The surface that this antibody covers combines a greasy helical face with a neighboring loop rich in positive charge, proline and aromatic side chains. It belongs to a YopX protein domain-containing protein from Pseudomonas, and the binder is an antibody Fv, with a heavy chain (HC) and a light chain (LC). Structures and binding effects alike are computed here; nothing has been measured at the bench.

Target, YopX protein domain-containing protein: MKNQDKTIRKLATQRVASIFNTPIDTFNESSVFGRDLKATRPPGLFRKNEYDVIEGDILDVCTREKYKSIIAGKLTIYTVGDYCNHMIEYYKANPKDVVKTLKADSLDPDLG
Starting design, HC and LC: VH: EVQLVESGGGLIQPGGSLRLSCVVSGFDFARAKMSWIRQAPGKGLEWVSVIEAIFPPLYADSVKGRFTISRDSSQNTLYLQMNSLRAEDTAVYYCARDEYVFDAWGQGTLVTVSS VL: DIQMTQSPSPLSASVGDRVTITCQASQDIDIFVNWYQQKPGKAPKLLIHDASTLQAGVPSRFSGSGSGTDFTFTISSLQPEDIATYYCQQSEEYPYTFGGGTKVEIK

Backbone model:
């Protein structure tokens, strides 16, 4: 595993822990969104839940062409590992978007 | 203006197959969560299936294994493939935008499953 | 699955009457109930979401209340155009489920 990939995977895992408001050691890359990491239903009108934030993160880092293909049913994210691998893959094409999405853009000079 | 237009309904014999289509406009379909809801003649509403942008689709137990929800975001079209149809699948089928509430509906397409 | 029990069904009332429809969930669903109006031959229309919040453009004579398991939908002064069937629906968890409907008729 490349050092850059390890850094992105760590940041992605931290992002997931932050979204679900849970300690990072309560899940792993095999943990399934829905089964193992469950959303809370926020009160109020059309309010985003944790699954919606994961979805937004996934889509915000996609290229335009891949975005259309992926959301036509070709992309499926089941696990935390799937989320991490997506971010590693898309960092190569969209490094600024990945850094912004993972909330690492202020103090990590290795990512840009 | 949000619009959803279903098509593909008709009369089919038990065991047959149909594919329903729902053409949408007026919102970001690619990121939208979309559901199918059905209503048997003279009866109430039943949720059938949902498709999300990146998560696996979900199905009502009554249709699981027989129906497949899908979409083509480049064509703004939602699909429901219905296989092994039964008489109890007879209903008007609605497509709806799913925001944890069904805030926009099509006019429906009638599927009749009869010998 | 969460069962939604709706009453009364059917309901007859006069123009100007206060109409009350109730919906009971088989388990605690917080405020996550929605109300729809369906006129004959038409698709359902969302009126109220999250127990009490009116959709934009919905007349103020419609209201909703409740939390937990017991929910109420009210038309404060029934109008002729309110002839329809009304459904509650829980949005706590899939499969989303609907009440059996209340057909409201004018005497």
């Amino acid at each position: 595993m490349k050092n850059q990939d390890k850094t992105i995977r760590k940041l992605a895992t931290q992002r997931v822990a932050s979204i679900f408001n849970t300690p990072i050691d309560t899940f792993n890359e095999s943990s399934v969104f829905g089964r193992d990491l469950k959303a809370t239903r926020p009160p109020g009108l059309f309010r985003k839940n944790e699954y919606d934030v994961i979805e937004g993160d996934i889509l915000d880092v996609c290229t335009r062409e891949k975005y259309k293909s992926i959301i036509a049913g070709k992309l499926t994210i089941y696990t935390v590992g799937d989320y991490c691998n997506h971010m590693i893959e898309y960092y190569k094409a969209n490094p600024k978007d990945v850094v912004k999405t993972l909330k690492a853009d202020s103090l990590d000079p290795d990512l840009g | 203006e949000v619009q959803l237009v279903e098509s593909g309904g008709g009369l089919i014999q038990p065991g047959g197959s149909l594919r329903l289509s729902c053409v949408v406009s007026g919102f970001d379909f690619a990121r939208a969560k979309m559901s199918w809801i059905r209503q048997a003649p003279g009866k109430g509403l039943e949720w059938v299936s949902v498709i999300e942008a990146i998560f696996p689709p979900l199905y009502a137990d009554s249709v699981k294994g027989r129906f497949t929800i899908s979409r083509d975001s480049s064509q703004n079209t939602l699909y429901l493939q219905m296989n092994s149809l039964r008489a109890e699948d007879t209903a008007v089928y609605y497509c709806a935008r799913d925001e944890y509430v069904f805030d926009a509906w099509g006019q429906g397409t009638l599927v009749t499953v009869s010998s | 699955d969460i069962q939604m029990t709706q009453s009364p069904s059917p309901l007859s009332a006069s123009v100007g009457d206060r109409v009350t429809i109730t919906c009971q969930a088989s388990q605690d669903i917080d405020i996550f109930v929605n109300w729809y109006q369906q006129k004959p031959g038409k698709a359902p229309k969302l009126l109220i979401h999250d127990a009490s919040t009116l959709q934009a453009g919905v007349p103020s004579r419609f209201s909703g209340s409740g939390s937990g398991t017991d929910f109420t939908f009210t038309i404060s002064s029934l109008q002729p155009e309110d002839i329809a069937t009304y459904y509650c629906q829980q949005s706590e968890e899939y499969p989303y489920t609907f009440g059996g409907g209340t057909k409201v008729e004018i005497k």

Residues are numbered sequentially along each chain as shown. On the target, helices present Y51, D52, I54, E55, I58, L59, Y67, I70 and I71. The loops add F33, then the stretch R41, P42, P43, G44, L45, F46, R47, K48 and N49, and further along L75, T76, I77 and Y78. A binder therefore meets hydrophobic side chains, acids at D52 and E55, and bases at R41, R47 and K48. The modelling does not settle on a reliable placement for the starting design, so its contacts cannot be described. Each candidate below changes the best design so far, and a replacement is kept only if predicted binding improves.

The first candidate changes E to L at position 92 of the LC, in CDR-L3. Predicted binding is improved, and L92 is carried forward. In the new model L92 only grazes the target's R41. With no dependable view of E92 beforehand, the contacts do not explain the gain. It is even a little surprising, since an acid might be expected to suit an arginine.

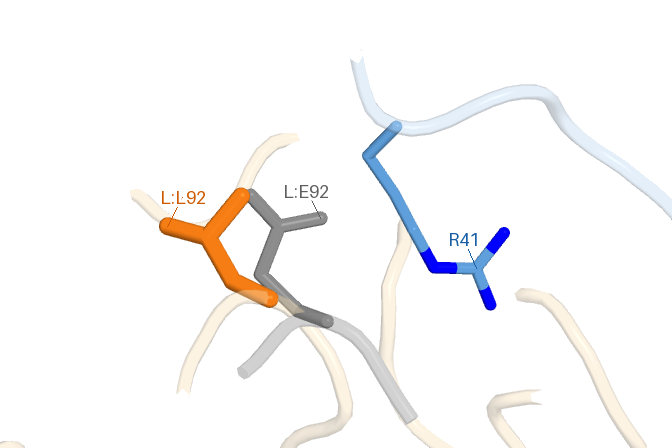
LC E92L beside target residue R41, with the old side chain in gray, the new one in orange and the target in blue. The close-ups each come from a single predicted structure, whose polar contacts are dashed; the description keeps to bonds found in a majority of the models.

Next comes I to V at position 54 of the HC, in CDR-H2. This candidate is expected to be a stronger binder, and V54 joins the best design so far. The old I54 packs against the target's I54, E55, I58, L59 and I77, and its backbone hydrogen-bonds to the backbone of I77. V54 keeps that backbone pairing and most of the packing, giving up only the target's I54, and its own backbone gains a hydrogen bond to E55. Perhaps the smaller side chain still satisfies the greasy surface while the added bond helps.

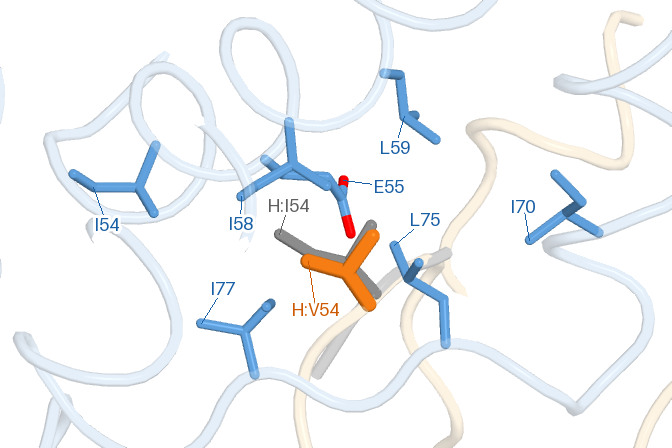
HC I54V with target residues I54, E55, I58, L59, I70, L75 and I77.

At position 91 of the LC, in CDR-L3, the following candidate puts W in place of S. The replacement is predicted to impair binding, so S91 stays. S91 hydrogen-bonds to the target's R41 through both its backbone and its side chain. W91 makes neither bond and lies against R47 instead. Around it, LC D50 moves its salt bridge from R41 to R47, HC E99 leaves F46, and HC Y100 leaves R41. A likely reason is that a bulky, mostly nonpolar side chain is a poor exchange for polar contacts with an arginine.

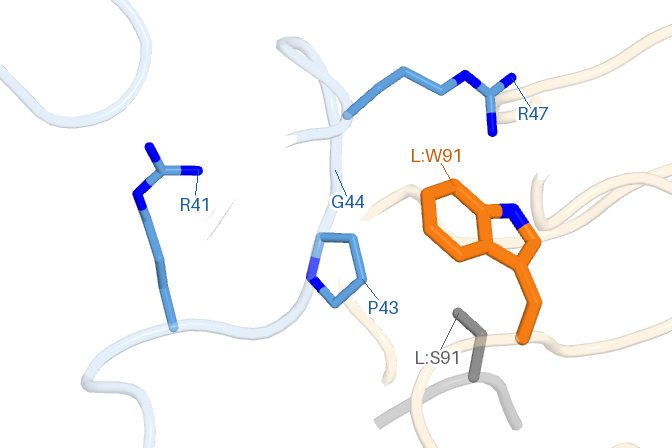
LC S91W with target residues R41, P43, G44 and R47.

Position 97 of the HC, in CDR-H3, is the site of the next replacement, R to E. Predicted binding is unchanged, and R97 is retained. R97 packs on the target's F46, whereas E97 has no lasting contact with the target. HC Y100 also gives up a hydrogen bond to D52. Since these losses carry no predicted cost, the contact made by R97 probably contributes little.

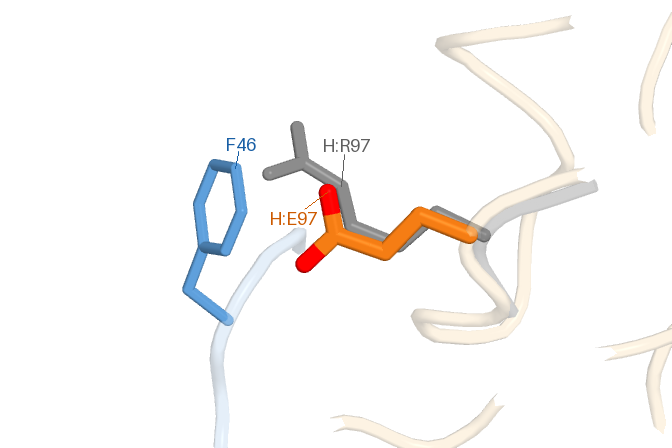
HC R97E with target residue F46.

Another candidate returns to LC position 91, this time with S to G. It is expected to bind about as well as the best design so far, which remains in place. G91 has no side chain to hydrogen-bond with the target's R41, but its backbone still does so. This suggests that the side-chain bond of S91 is dispensable when the backbone bond survives.

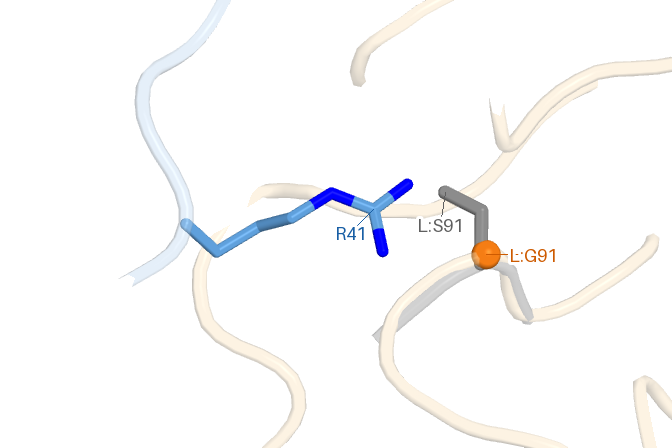
LC S91G with target residue R41.

The replacement of K by N at position 33 of the HC, in CDR-H1, is considered next. It is expected to hurt badly: predicted binding is greatly reduced, and K33 is kept. K33 lightly touches the target's D52, while N33 lightly touches E55. Losing a positive charge near these acids is a plausible cause, although such slight contacts do not fully account for so large a drop.

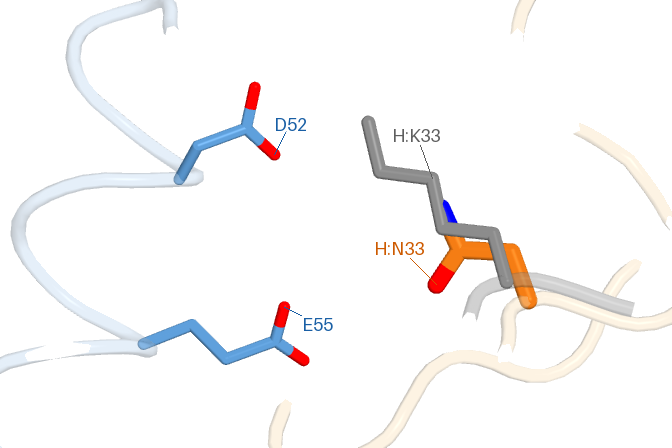
HC K33N with target residues D52 and E55.

In CDR-H2, a candidate carries P to R at position 56 of the HC. Predicted binding is unchanged, so P56 stays in the best design so far. P56 packs on the target's T76 and Y78; R56 keeps Y78 but leaves T76. Nearby, HC R71 comes to rest on the target's G73. The retained contact with Y78, along with this new one, may offset what is lost at T76.

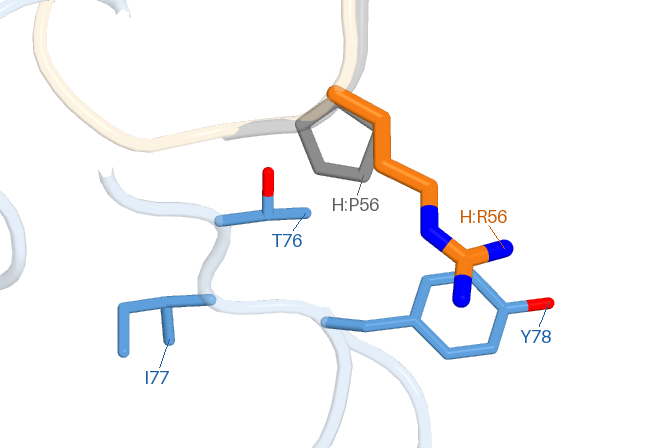
HC P56R with target residues T76, I77 and Y78.

The LC framework also reaches the target, and here position 49 changes from H to M. This candidate is expected to be a much weaker binder, and H49 is retained. H49 packs on the target's L45, and M49 covers both L45 and F46, so the direct contact looks no poorer. The surroundings change more: HC E99 shifts from F46 to L45, HC Y100 leaves R41 for P43 and G44, and HC V54 loses its backbone hydrogen bond to E55. The harm may therefore lie in this rearrangement rather than in the contact of M49 itself.

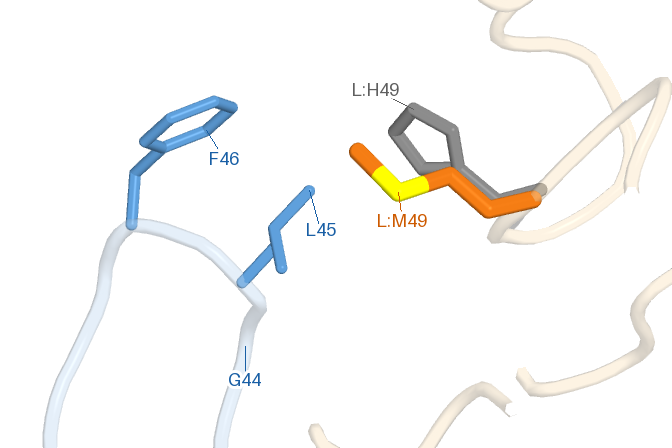
LC H49M with target residues G44, L45 and F46.

V to M at position 101 of the HC, in CDR-H3, makes the following candidate. Predicted binding is reduced, and V101 remains. V101 packs on the target's L45, but M101 finds no stable contact there. Other contacts disappear as well: HC E99 with F46, LC F32 with P43, and LC H49 with L45. One reading is that the longer side chain does not fit the space that V101 fills beside L45.

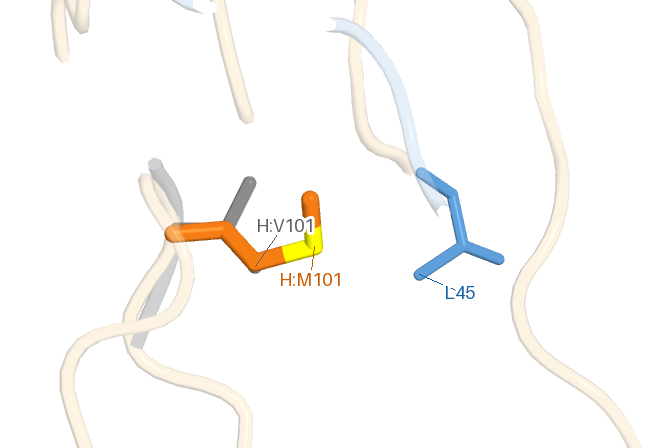
HC V101M with target residue L45.

LC position 49 is then tested with a different replacement, H to E. This too is predicted to impair binding, and the best design so far keeps H49. E49 gives up the packing on the target's L45 and makes only a glancing contact with R47. HC Y100 gains packing on D52, but HC E99 loses F46, HC V101 loses L45, and LC F32 loses P43. A charged side chain is probably a poor partner for the hydrophobic L45, and its proximity to a basic residue does not make up the difference.

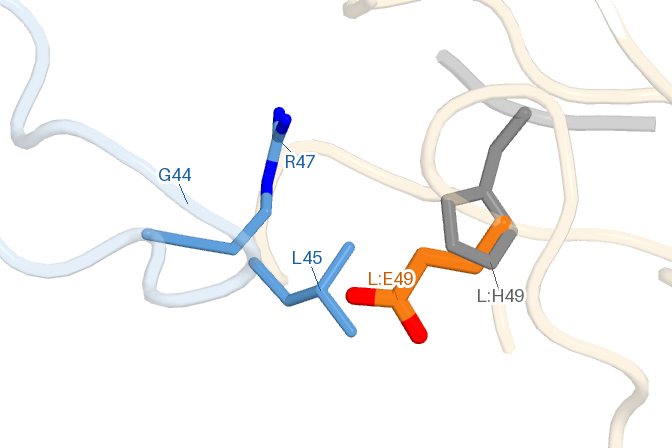
LC H49E with target residues G44, L45 and R47.

Back in CDR-H2, the next candidate has I instead of F at position 55 of the HC. It is expected to be a weaker binder, so F55 stays. Both side chains pack on the target's F33, Y51 and I54. HC R31 exchanges its salt bridge with D60 for one with E55 and no longer packs on L59; HC S73 gains a hydrogen bond to the backbone of I71; and HC E52 no longer sits close to the like-charged E55. Because the direct partners are the same, the likelier loss is the larger aromatic surface of F55.

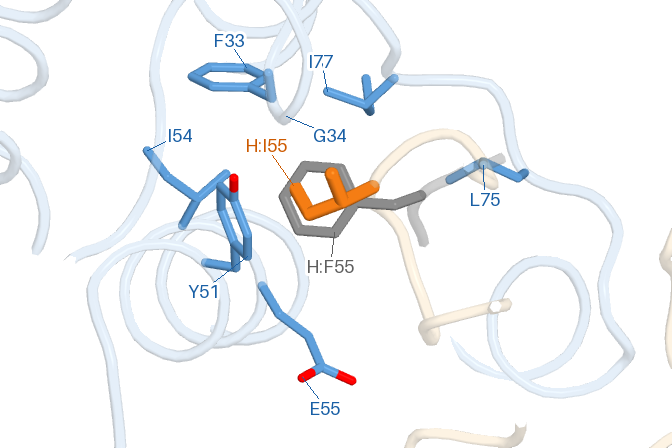
HC F55I with target residues F33, G34, Y51, I54, E55, L75 and I77.

Another replacement at LC position 91 is S to I. Predicted binding is reduced, and S91 is kept once more. I91 makes no hydrogen bond to the target's R41, by backbone or side chain, and merely brushes P43. HC Y100 moves onto P43 and G44, losing its packing on R41 and its hydrogen bond to N49, while HC E99 loses F46. As with W91, a nonpolar side chain appears unable to replace the polar contacts with R41.

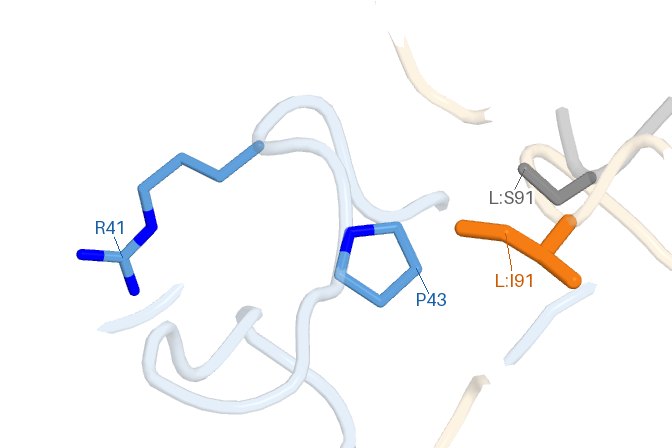
LC S91I with target residues R41 and P43.

Position 53 of the HC, also in CDR-H2, now changes from A to N. The candidate is predicted to bind about as well as before, and A53 is retained. A53 packs on the target's E55 and hydrogen-bonds to it through its backbone. N53 still packs there, but the hydrogen bond now comes from its side chain. HC R31, S73 and E52 change their contacts just as they do with I55. Exchanging one hydrogen bond to E55 for another may explain the neutral result.

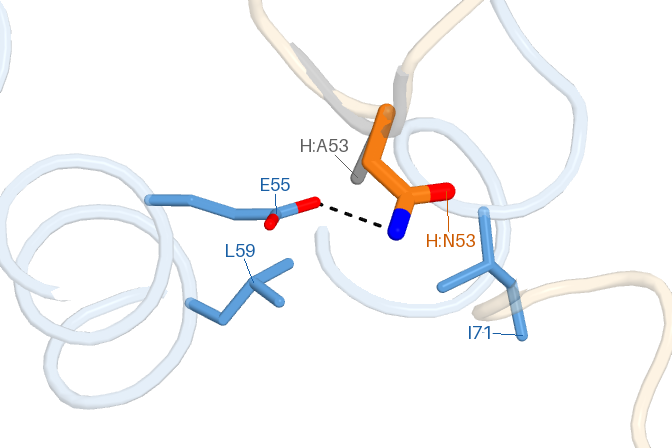
HC A53N with target residues E55, L59 and I71.

P to V at position 56 of the HC gives the next candidate. It is expected to hurt, and P56 remains in the best design so far. V56 packs on the target's Y78 but not on T76. R56 loses T76 as well, yet leaves predicted binding unchanged, so that loss alone does not explain the weaker prediction for V56.

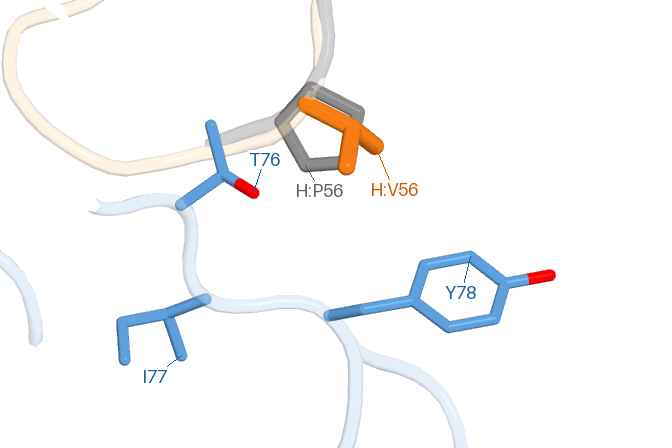
HC P56V with target residues T76, I77 and Y78.

HC position 97 is revisited with R to W. Predicted binding is unchanged, and R97 is not replaced. W97 packs on the target's F46, as R97 does. Together with the neutral result for E97, this suggests that the position tolerates very different side chains and that contact with F46 from here has little influence.

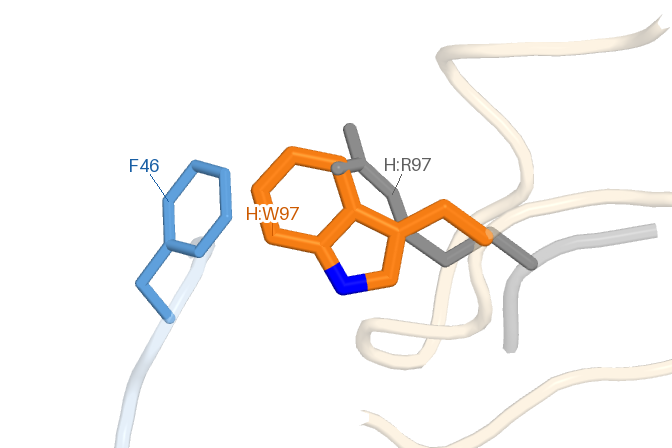
HC R97W with target residue F46.

At HC position 53, A now gives way to L. Predicted binding is improved, and L53 is carried forward. L53 keeps packing on the target's E55 and extends over L59, I70 and I71, though the backbone hydrogen bond to E55 is lost. The accompanying changes at HC R31, S73 and E52 match those seen with N53, which brings no gain. The benefit therefore more likely comes from the larger hydrophobic side chain covering a hydrophobic patch.

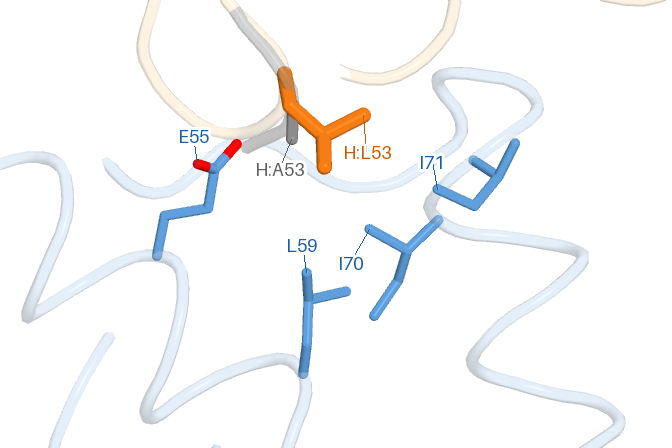
HC A53L with target residues E55, L59, I70 and I71.

The next candidate replaces S with D at LC position 91. Binding is predicted to be neither better nor worse, so S91 stays. D91 keeps the backbone hydrogen bond to the target's R41 and adds a salt bridge to the same residue in place of the side-chain hydrogen bond. The opposite charges are compatible, but here the salt bridge seems to offer no clear advantage over the contact it replaces.

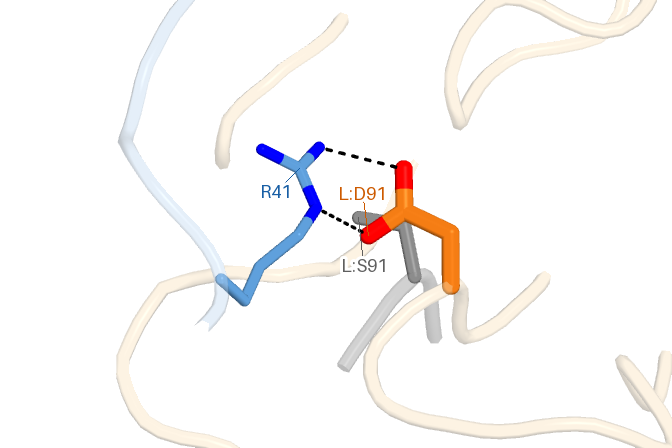
LC S91D with target residue R41.

In CDR-H3, D is replaced by F at position 103 of the HC. This candidate is expected to be a much stronger binder, and F103 enters the best design so far. D103 hardly meets the target's F46, whereas F103 packs firmly against it. An aromatic, hydrophobic side chain is a natural partner for another phenylalanine, and a charged aspartate is not, which probably accounts for much of the gain.

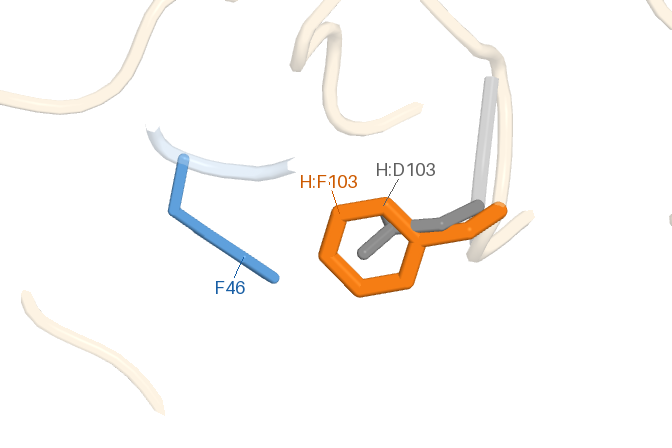
HC D103F with target residue F46.

This is the overall best design. It combines L92 in the LC with V54, L53 and F103 in the HC, and its predicted binding is far better than that of the starting design. Unlike the start, it has a confidently modelled interface.

Final design, HC and LC: VH: EVQLVESGGGLIQPGGSLRLSCVVSGFDFARAKMSWIRQAPGKGLEWVSVIELVFPPLYADSVKGRFTISRDSSQNTLYLQMNSLRAEDTAVYYCARDEYVFFAWGQGTLVTVSS VL: DIQMTQSPSPLSASVGDRVTITCQASQDIDIFVNWYQQKPGKAPKLLIHDASTLQAGVPSRFSGSGSGTDFTFTISSLQPEDIATYYCQQSLEYPYTFGGGTKVEIK

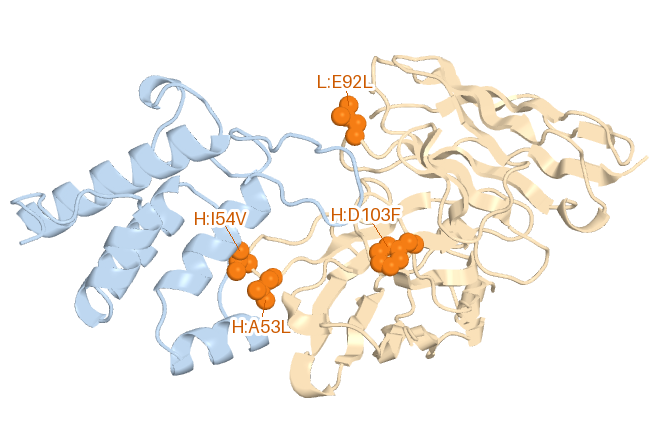
The whole final complex, with the target in pale blue, the binder in pale orange, and the side chains that differ from the start as orange spheres.

What this target wants from a binder is, first, hydrophobic cover for its helical face. The predictions favor L at HC 53, over L59, I70 and I71, and V at HC 54, beside E55 and with its backbone paired to I77. They favor aromatic F over I at HC 55, against F33, Y51, I54 and I77. At HC 56, P is preferred to V and equalled by R, for reasons the contacts leave open.

The loop around L45 and F46 asks for fitted, mostly nonpolar contacts. F at HC 103 suits F46, and V at HC 101 suits L45 better than M does. H at LC 49 also rests on L45, and both M and E are predicted to weaken binding there. By contrast, HC 97 accepts R, E or W without a predicted change, so it is a poor place to look for gains.

Charged and polar partners matter at the edges. K at HC 33 is strongly favored over N, plausibly because D52 and E55 are near, and HC R31 forms a salt bridge with E55 in the final model. Around R41, LC D50 supplies another salt bridge, and LC 91 is best kept to S, G or D, which preserve the backbone hydrogen bond; W and I lose it and are predicted to bind less well. HC Y100 adds packing on R41 and P42 and hydrogen bonds to N49 and the backbone of R47, though no replacement tests it directly. L at LC 92 is favored over E, but its slight contact with R41 gives no clear reason.

In short, the predictions favor filling the hydrophobic patches with side chains that fit, keeping a positive charge near the acids, and preserving the backbone bond to R41. They advise against bulky nonpolar side chains at LC 91, a charge facing L45 from LC 49 or F46 from HC 103, and the loss of K33.